Designing a minibinder against head decoration protein

A glutamate on one strand of the target, head decoration protein, lay at the heart of this binding site. Several side chains of an 81-residue minibinder gathered around it, with a tyrosine and some lysines of the target nearby.

Target sequence: MNTLIKGTEAACGTDAAGASTFGSATVVRLVNNSATARLVTVIDEVGGSTTIGTFTLPGNKVEFVEKKPTEAIFAANAAVLGAKAGYTIS

Starting binder sequence: STRQVLAAVQTTVDGTLTIEHHLVTVDASLSREQIKAEVLRWLRERGAAQPKSPKIKQRVLIMYGDDDDKNKEWVEIPPPS

The predicted pose of the binder on its target:
């Protein structure tokens, strides 16, 4: 299984209004480009009030998050960077 | 012959989201509906995708092939009765 990066890396917004779908991604690659653990939040839509879930992303770690295309992600700090991603099975 | 299908199991407990990835080997001749049924059976046999409490919410992304929207399906896992 291989990963693909399908979009430009960008800083996460820090609240629901600033959240991003990362181009309607179903897979997002997140990196915490800081030494401080940061909370990442997945919500039902940009500016939405329904939290799908949260998780802590350790400093300097990468995580891949699967989501529905219309769901959005924000993080506790803009040091968390996201990019639209995908998988291949070969 | 066989092929692999990726299943991403998303579990939420008290707001905390975790994701487990599984590569499931299936008969390459199966239809999509047969593959979906086999993946869900395979997950349940391993204690995945079988929430034991109404506080546990789960959904599964099944990827039947290469990264294309047509090859992806979200399956909501019903809570325990």
């Amino acid at each position: 299984m291989n990963t693909l990066i399908k979009g430009t890396e960008a800083a996460c917004g820090t609240d629901a209004a600033g959240a991003s779908t990362f181009g309607s991604a179903t897979v997002v690659r997140l990196v915490n480009n800081s030494a401080t653990a940061r909370l990442v939040t997945v919500i039902d839509e940009v500016g939405g009030s329904t939290t799908i879930g949260t998780f802590t992303l350790p400093g300097n770690k990468v995580e891949f998050v699967e989501k529905k295309p219309t769901e959005a992600i924000f993080a506790a700090n803009a040091a968390v960077l996201g990019a639209k991603a995908g998988y291949t099975i070969s | 012959s066989t092929r692999q299908v990726l299943a991403a199991v998303q579990t939420t407990v008290d707001g905390t989201l975790t994701i487990e990835h599984h590569l499931v080997t299936v008969d390459a001749s199966l239809s999509r509906e047969q593959i979906k049924a086999e993946v869900l059976r395979w997950l349940r046999e391993r204690g995945a995708a079988q929430p034991k409490s109404p506080k546990i919410k789960q959904r599964v992304l099944i990827m039947y092939g290469d990264d294309d929207d047509k090859n992806k399906e979200w399956v909501e896992i019903p809570p325990p009765s």

Nothing was measured in a lab: every structure and outcome here was computed. Each trial made one mutation in the best design so far and was compared with that design.

1. The first trial changed binder threonine 12 to tyrosine. This first-strand threonine had hydrogen-bonded to the backbone of target Ile52. The predicted verdict was detrimental. Tyr12 lay against target Ile52 and Gly53 without the hydrogen bond, suggesting that a bulky ring suited this spot poorly. The starting design was retained.

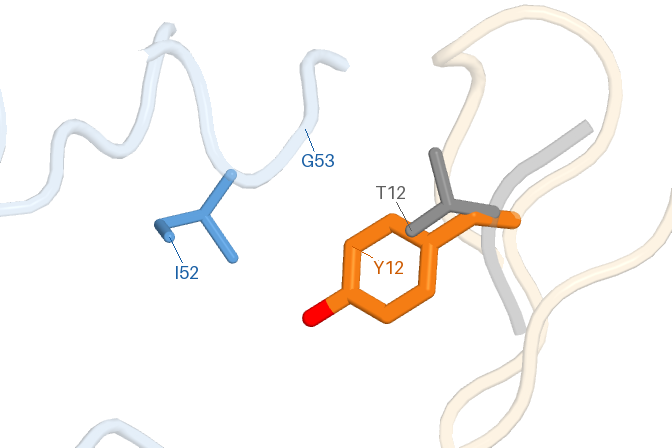
Threonine 12 to tyrosine beside target Ile52 and Gly53, with the old side chain gray, the new one orange and target residues blue. Only one of the repeated predictions is pictured each time, with dashes for its possible hydrogen bonds; a bond that most other predictions lack is treated as absent in the text.

2. On the binder's fourth strand, glutamate 76 to arginine reversed a charge that had formed a salt bridge with target Lys68. The bottom line was little change in predicted binding. Arg76 now put like charges close together, so the original pairing probably contributed little. The mutation was not kept.

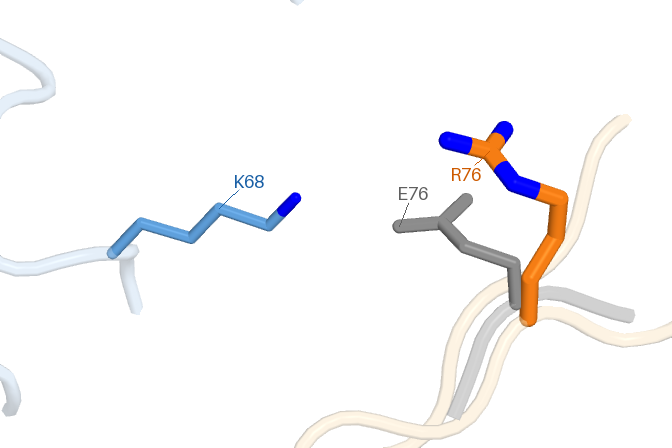
Glutamate 76 to arginine, with target Lys68.

3. Next came isoleucine 19 to asparagine, on the binder's second strand, where the isoleucine had rested against target Val65. The effect on predicted binding was favorable. Asn19 hydrogen-bonded to target Glu66, the central glutamate, and binder His21 gained contact with target Met1. Binder Thr12 and Gly15 each lost a hydrogen bond, to target Ile52 and Thr54 respectively. A neutral amide may have suited the acidic neighborhood better than a hydrocarbon. This became the best design so far.

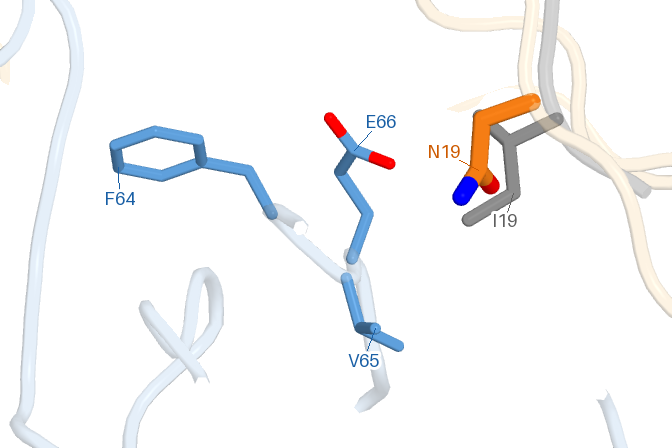
Isoleucine 19 to asparagine, with target Phe64, Val65 and Glu66.

4. In a binder loop, aspartate 67 to arginine replaced a residue that had paired with target Lys6, touched Gly86 and hydrogen-bonded to the backbone of Tyr87. Predicted binding trailed that of the best design so far. Arg67 only grazed Lys6, although binder Asp66 gained contact with target Thr88. Losing the acid opposite the lysine was the likely cost, and Asp67 stayed.

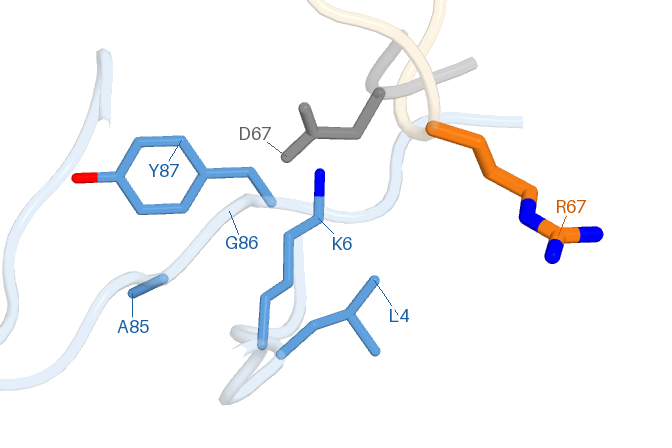
Aspartate 67 to arginine, with target Lys6, Gly86 and Tyr87.

5. Binder arginine 59 to aspartate altered a third-strand residue that had formed a salt bridge with target Glu71 while sitting near the like-charged Lys68. With aspartate in place, predicted binding fell sharply. No reliable bound arrangement emerged. Repulsion from Glu71 may have added to the damage, but simply losing the arginine could have been enough. Arg59 was retained.

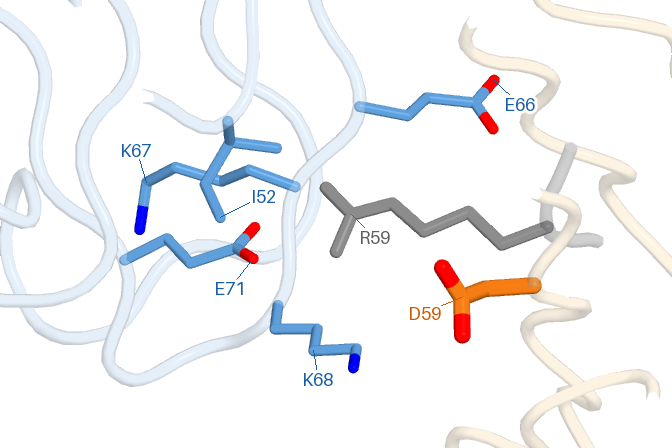
Arginine 59 to aspartate, with target Lys68 and Glu71.

6. The mutation leucine 17 to tyrosine fell on the binder's second strand. Leu17 had packed against target Gly53 and shared a backbone hydrogen bond with Thr54. The computed verdict was strongly detrimental. The variant could not be placed with confidence, perhaps because the larger ring pushed the paired backbones apart. Leucine stayed.

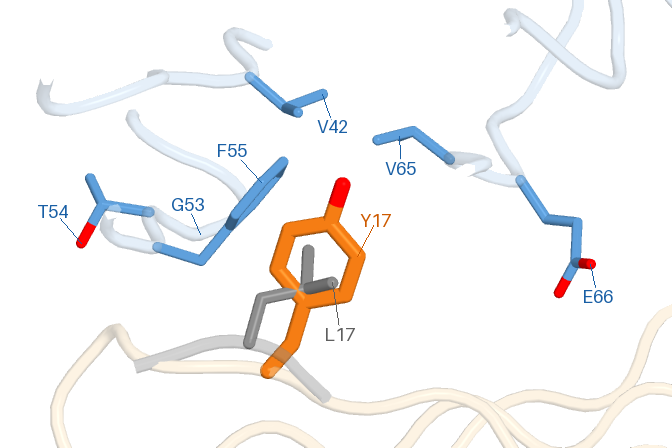
Leucine 17 to tyrosine, with target Gly53, Thr54 and Phe55.

7. In the adjoining binder loop, glycine 15 to tyrosine added a side chain where the backbone had hydrogen-bonded to that of target Thr54. The bottom line was much poorer predicted binding. No convincing complex was found. Glycine allows close approaches and backbone angles that other residues resist, and this loop may have needed either. The mutation was discarded.

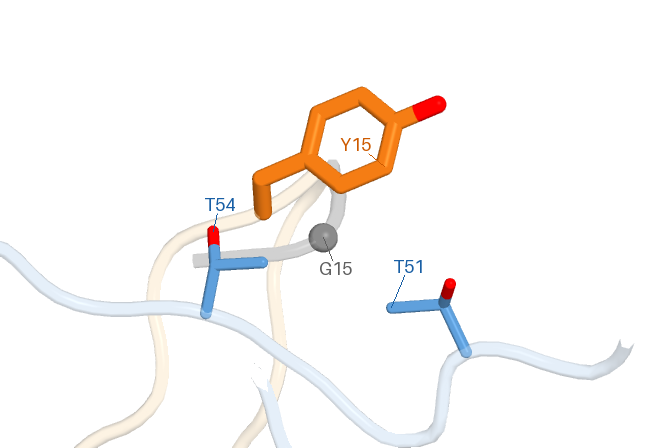
Glycine 15 to tyrosine, laid onto the earlier design's pose, with target Thr51 and Thr54.

8. Binder threonine 12 to valine exchanged a hydroxyl for a methyl group. By now Thr12 only brushed target Ile52 and Gly53. The effect on computed binding was favorable. Val12 made just a faint contact with Ile52, so the contacts did not explain the gain. Taken with the tyrosine result, it suggested a preference for a compact, strand-forming residue. Val12 was carried forward alongside Asn19.

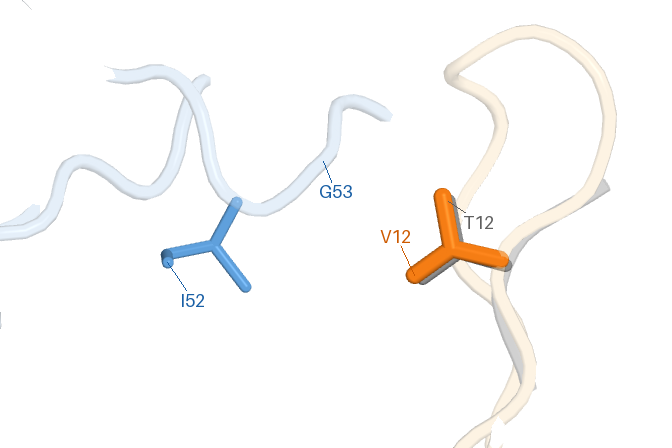
Threonine 12 to valine, with target Ile52 and Gly53.

9. On the binder's first strand, glutamine 10 to glutamate replaced an amide that had hydrogen-bonded to the backbone of target Glu66. Predicted binding lagged far behind that of the best design so far. The variant had no dependable pose. Glutamate cannot donate a hydrogen bond as glutamine can, and it probably also brought unwelcome negative charge near Glu66. Gln10 remained.

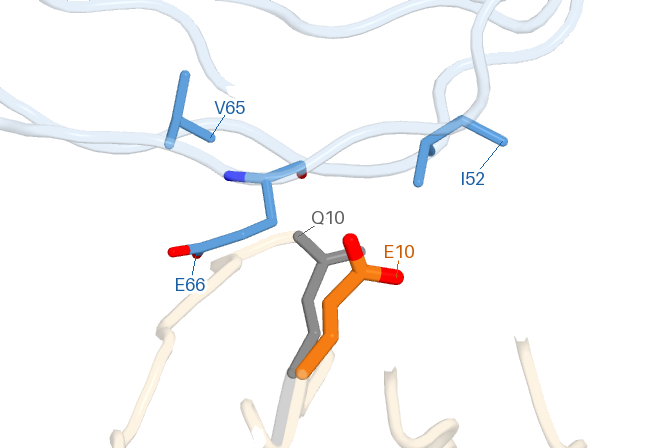
Glutamine 10 to glutamate, laid onto the earlier design's pose, with target Ile52, Val65 and Glu66.

10. Binder tryptophan 74 to aspartate removed a fourth-strand ring that had lain across target Glu66, Lys67 and Lys68. With this mutation, predicted binding dropped steeply. Asp74 hardly reached Lys68. Despite the nearby lysines, a short acid apparently could not replace the ring's broad contact, and tryptophan was kept.

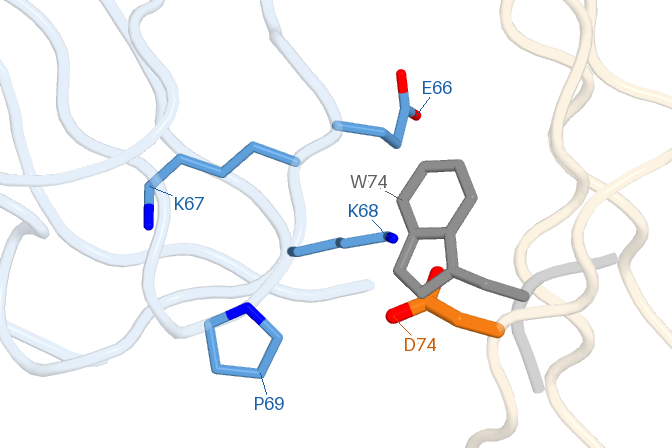
Tryptophan 74 to aspartate, with target Glu66, Lys67 and Lys68.

11. Binder asparagine 19 to aspartate changed charge while preserving shape. In the current model, Asn19 only lightly touched target Phe64, Val65 and Glu66. The predicted verdict was severely detrimental. No trustworthy complex resulted. Both isoleucine and asparagine had been accommodated, so repulsion from target Glu66 or the nearby Glu63 was a plausible cause. Asn19 stayed.

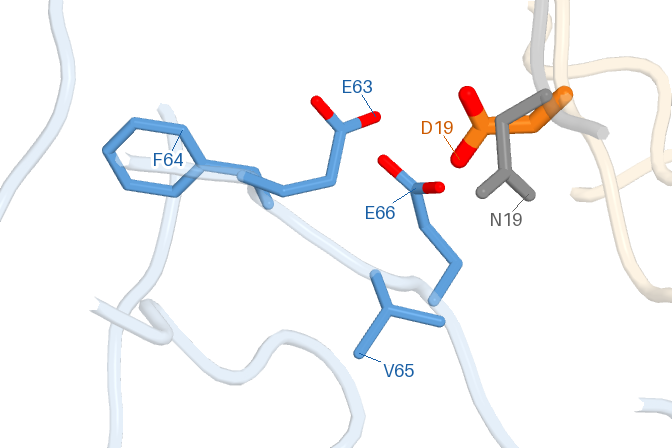
Asparagine 19 to aspartate, laid onto the earlier design's pose, with target Glu63, Phe64, Val65 and Glu66.

12. Binder aspartate 67 to glutamate lengthened the loop acid by one carbon. Asp67 had been touching target Lys6 and Gly86, with a salt bridge to the lysine. The bottom line was improved predicted binding. Glu67 preserved those contacts, reached target Leu4 and hydrogen-bonded to the backbone of Tyr87, as aspartate had in an earlier model. The extra length probably let it serve these partners together. Glu67 joined the best design so far.

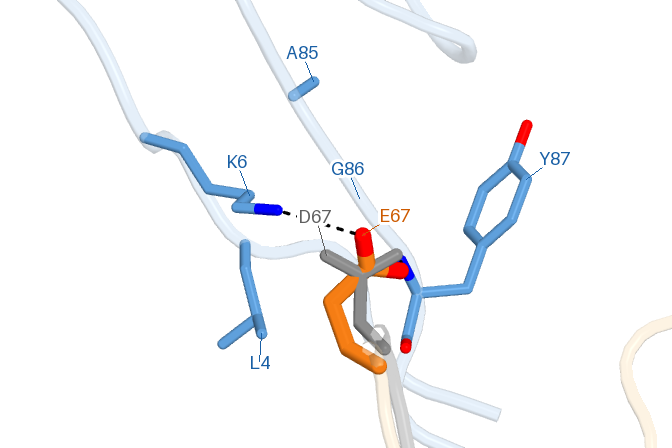
Aspartate 67 to glutamate, with target Leu4, Lys6, Gly86 and Tyr87.

13. Binder glutamate 67 to tyrosine then put a neutral ring in place of the acid that engaged target Leu4, Lys6, Gly86 and Tyr87. The effect on predicted binding was strongly detrimental. Tyr67 merely skimmed target Ile89, and the binder shifted: its Gly15 paired with target Thr56 instead of Thr54, and its Leu17 left target Gly53. The acid therefore seemed to help hold the whole binder in position, and it was retained.

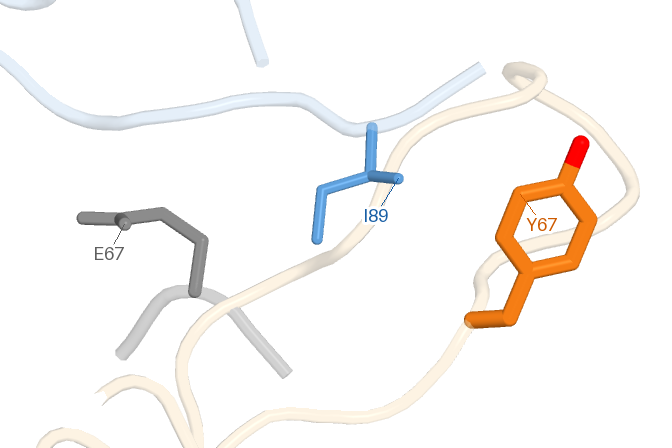
Glutamate 67 to tyrosine, with the old binder laid onto the new pose and target Ile89 shown.

14. Binder arginine 59 to lysine preserved the positive charge that had paired with target Glu71 near Lys68. Computed binding fell far short of that of the best design so far. Yet Lys59 kept the salt bridge, while binder Asn19 regained its hydrogen bond to target Glu66 and binder Leu23 met target Ile89. These contacts did not account for the loss. Arginine's longer reach or flat guanidinium group may have mattered, and Arg59 stayed.

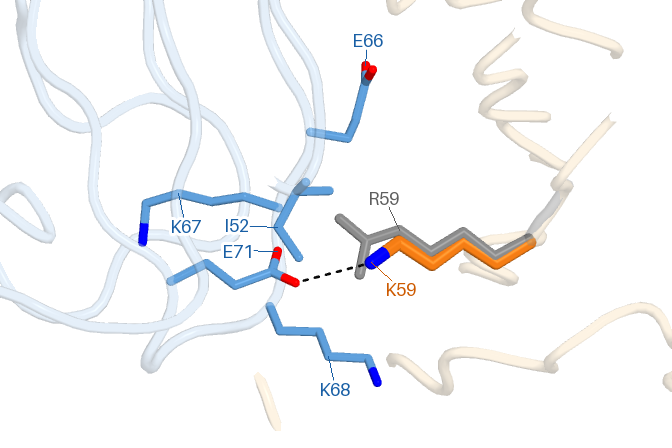
Arginine 59 to lysine, with target Lys68 and Glu71.

15. Binder arginine 59 to asparagine put a short, neutral amide in place of the same partner of target Glu71. With asparagine there, predicted binding fell heavily. Asn59 held no consistent target contact, although binder Leu17 and Leu23 gained contacts with target Val42 and Ile89 respectively. Acidic, basic and neutral replacements had all fared badly, pointing to a need for arginine itself, which was kept.

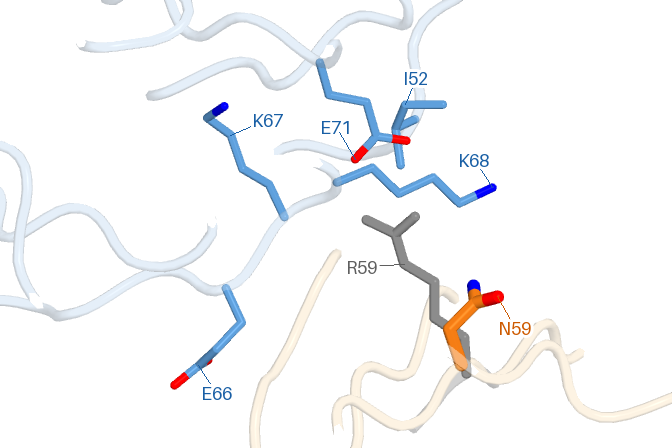
Arginine 59 to asparagine, with target Lys68 and Glu71.

16. On the binder's second strand, histidine 21 to arginine replaced a ring that had touched target Met1, Glu66 and Tyr87 and hydrogen-bonded to the latter two. The predicted verdict was beneficial. Arg21 formed a salt bridge with Glu66, kept a hydrogen bond to Tyr87, and both packed against target Phe64 and bonded to its backbone. Binder Leu23 picked up the Met1 contact. A long, positive hydrogen-bond donor apparently suited this acidic center, and Arg21 was carried forward.

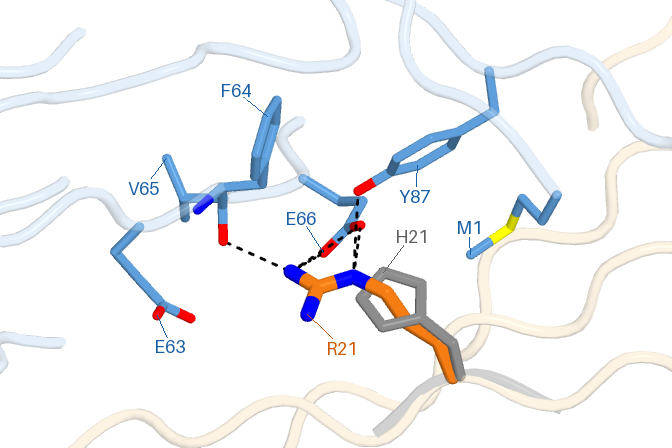
Histidine 21 to arginine, with target Met1, Phe64, Glu66 and Tyr87.

17. Binder methionine 63 to lysine introduced a charge on the third strand, where methionine had packed against target Tyr87. The bottom line was far weaker predicted binding. The variant found no well-defined placement, possibly because a charged tip was costly to bury against the aromatic ring. Met63 was retained.

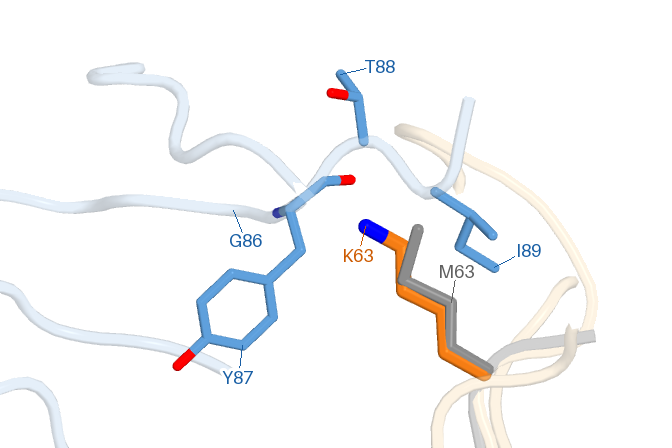
Methionine 63 to lysine, laid onto the earlier design's pose, with target Tyr87 and its neighbors.

The best design overall came from trial 16 and combined Val12, Asn19, Arg21 and Glu67. Its interface was confidently modelled, and its predicted binding was far better than that of the starting design.

Final binder sequence: STRQVLAAVQTVVDGTLTNERHLVTVDASLSREQIKAEVLRWLRERGAAQPKSPKIKQRVLIMYGDEDDKNKEWVEIPPPS

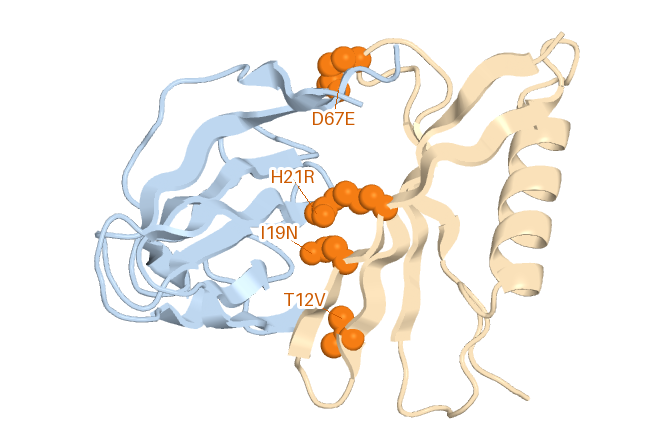
The whole final complex, with the target pale blue, the binder pale orange and the side chains that differ from the start as orange spheres.

Around target Glu66, the predictions favored neutral or positive hydrogen-bond donors: arginine at binder position 21, glutamine at 10 and asparagine at 19, though the last made no firm contact in the final model. Acids at 10 and 19 were strongly disfavored. Toward the edges of the site, the predictions favored glutamate at 67, facing target Lys6, and arginine at 59, facing target Glu71, where even lysine was no substitute. The charge at binder position 76 mattered little.

For packing, the predictions favored tryptophan at binder position 74, across target Glu66 to Lys68, and methionine at 63, against target Tyr87, over the charged replacements tried. Along target Ile52 to Thr54, they favored valine at binder position 12, glycine at 15 and leucine at 17, with the last two pairing backbone to backbone with Thr54. The changes to avoid, on these predictions, were bulky rings along that strand, new acids near target Glu66, and the loss of binder Arg59, Met63, Trp74 or the acid at 67.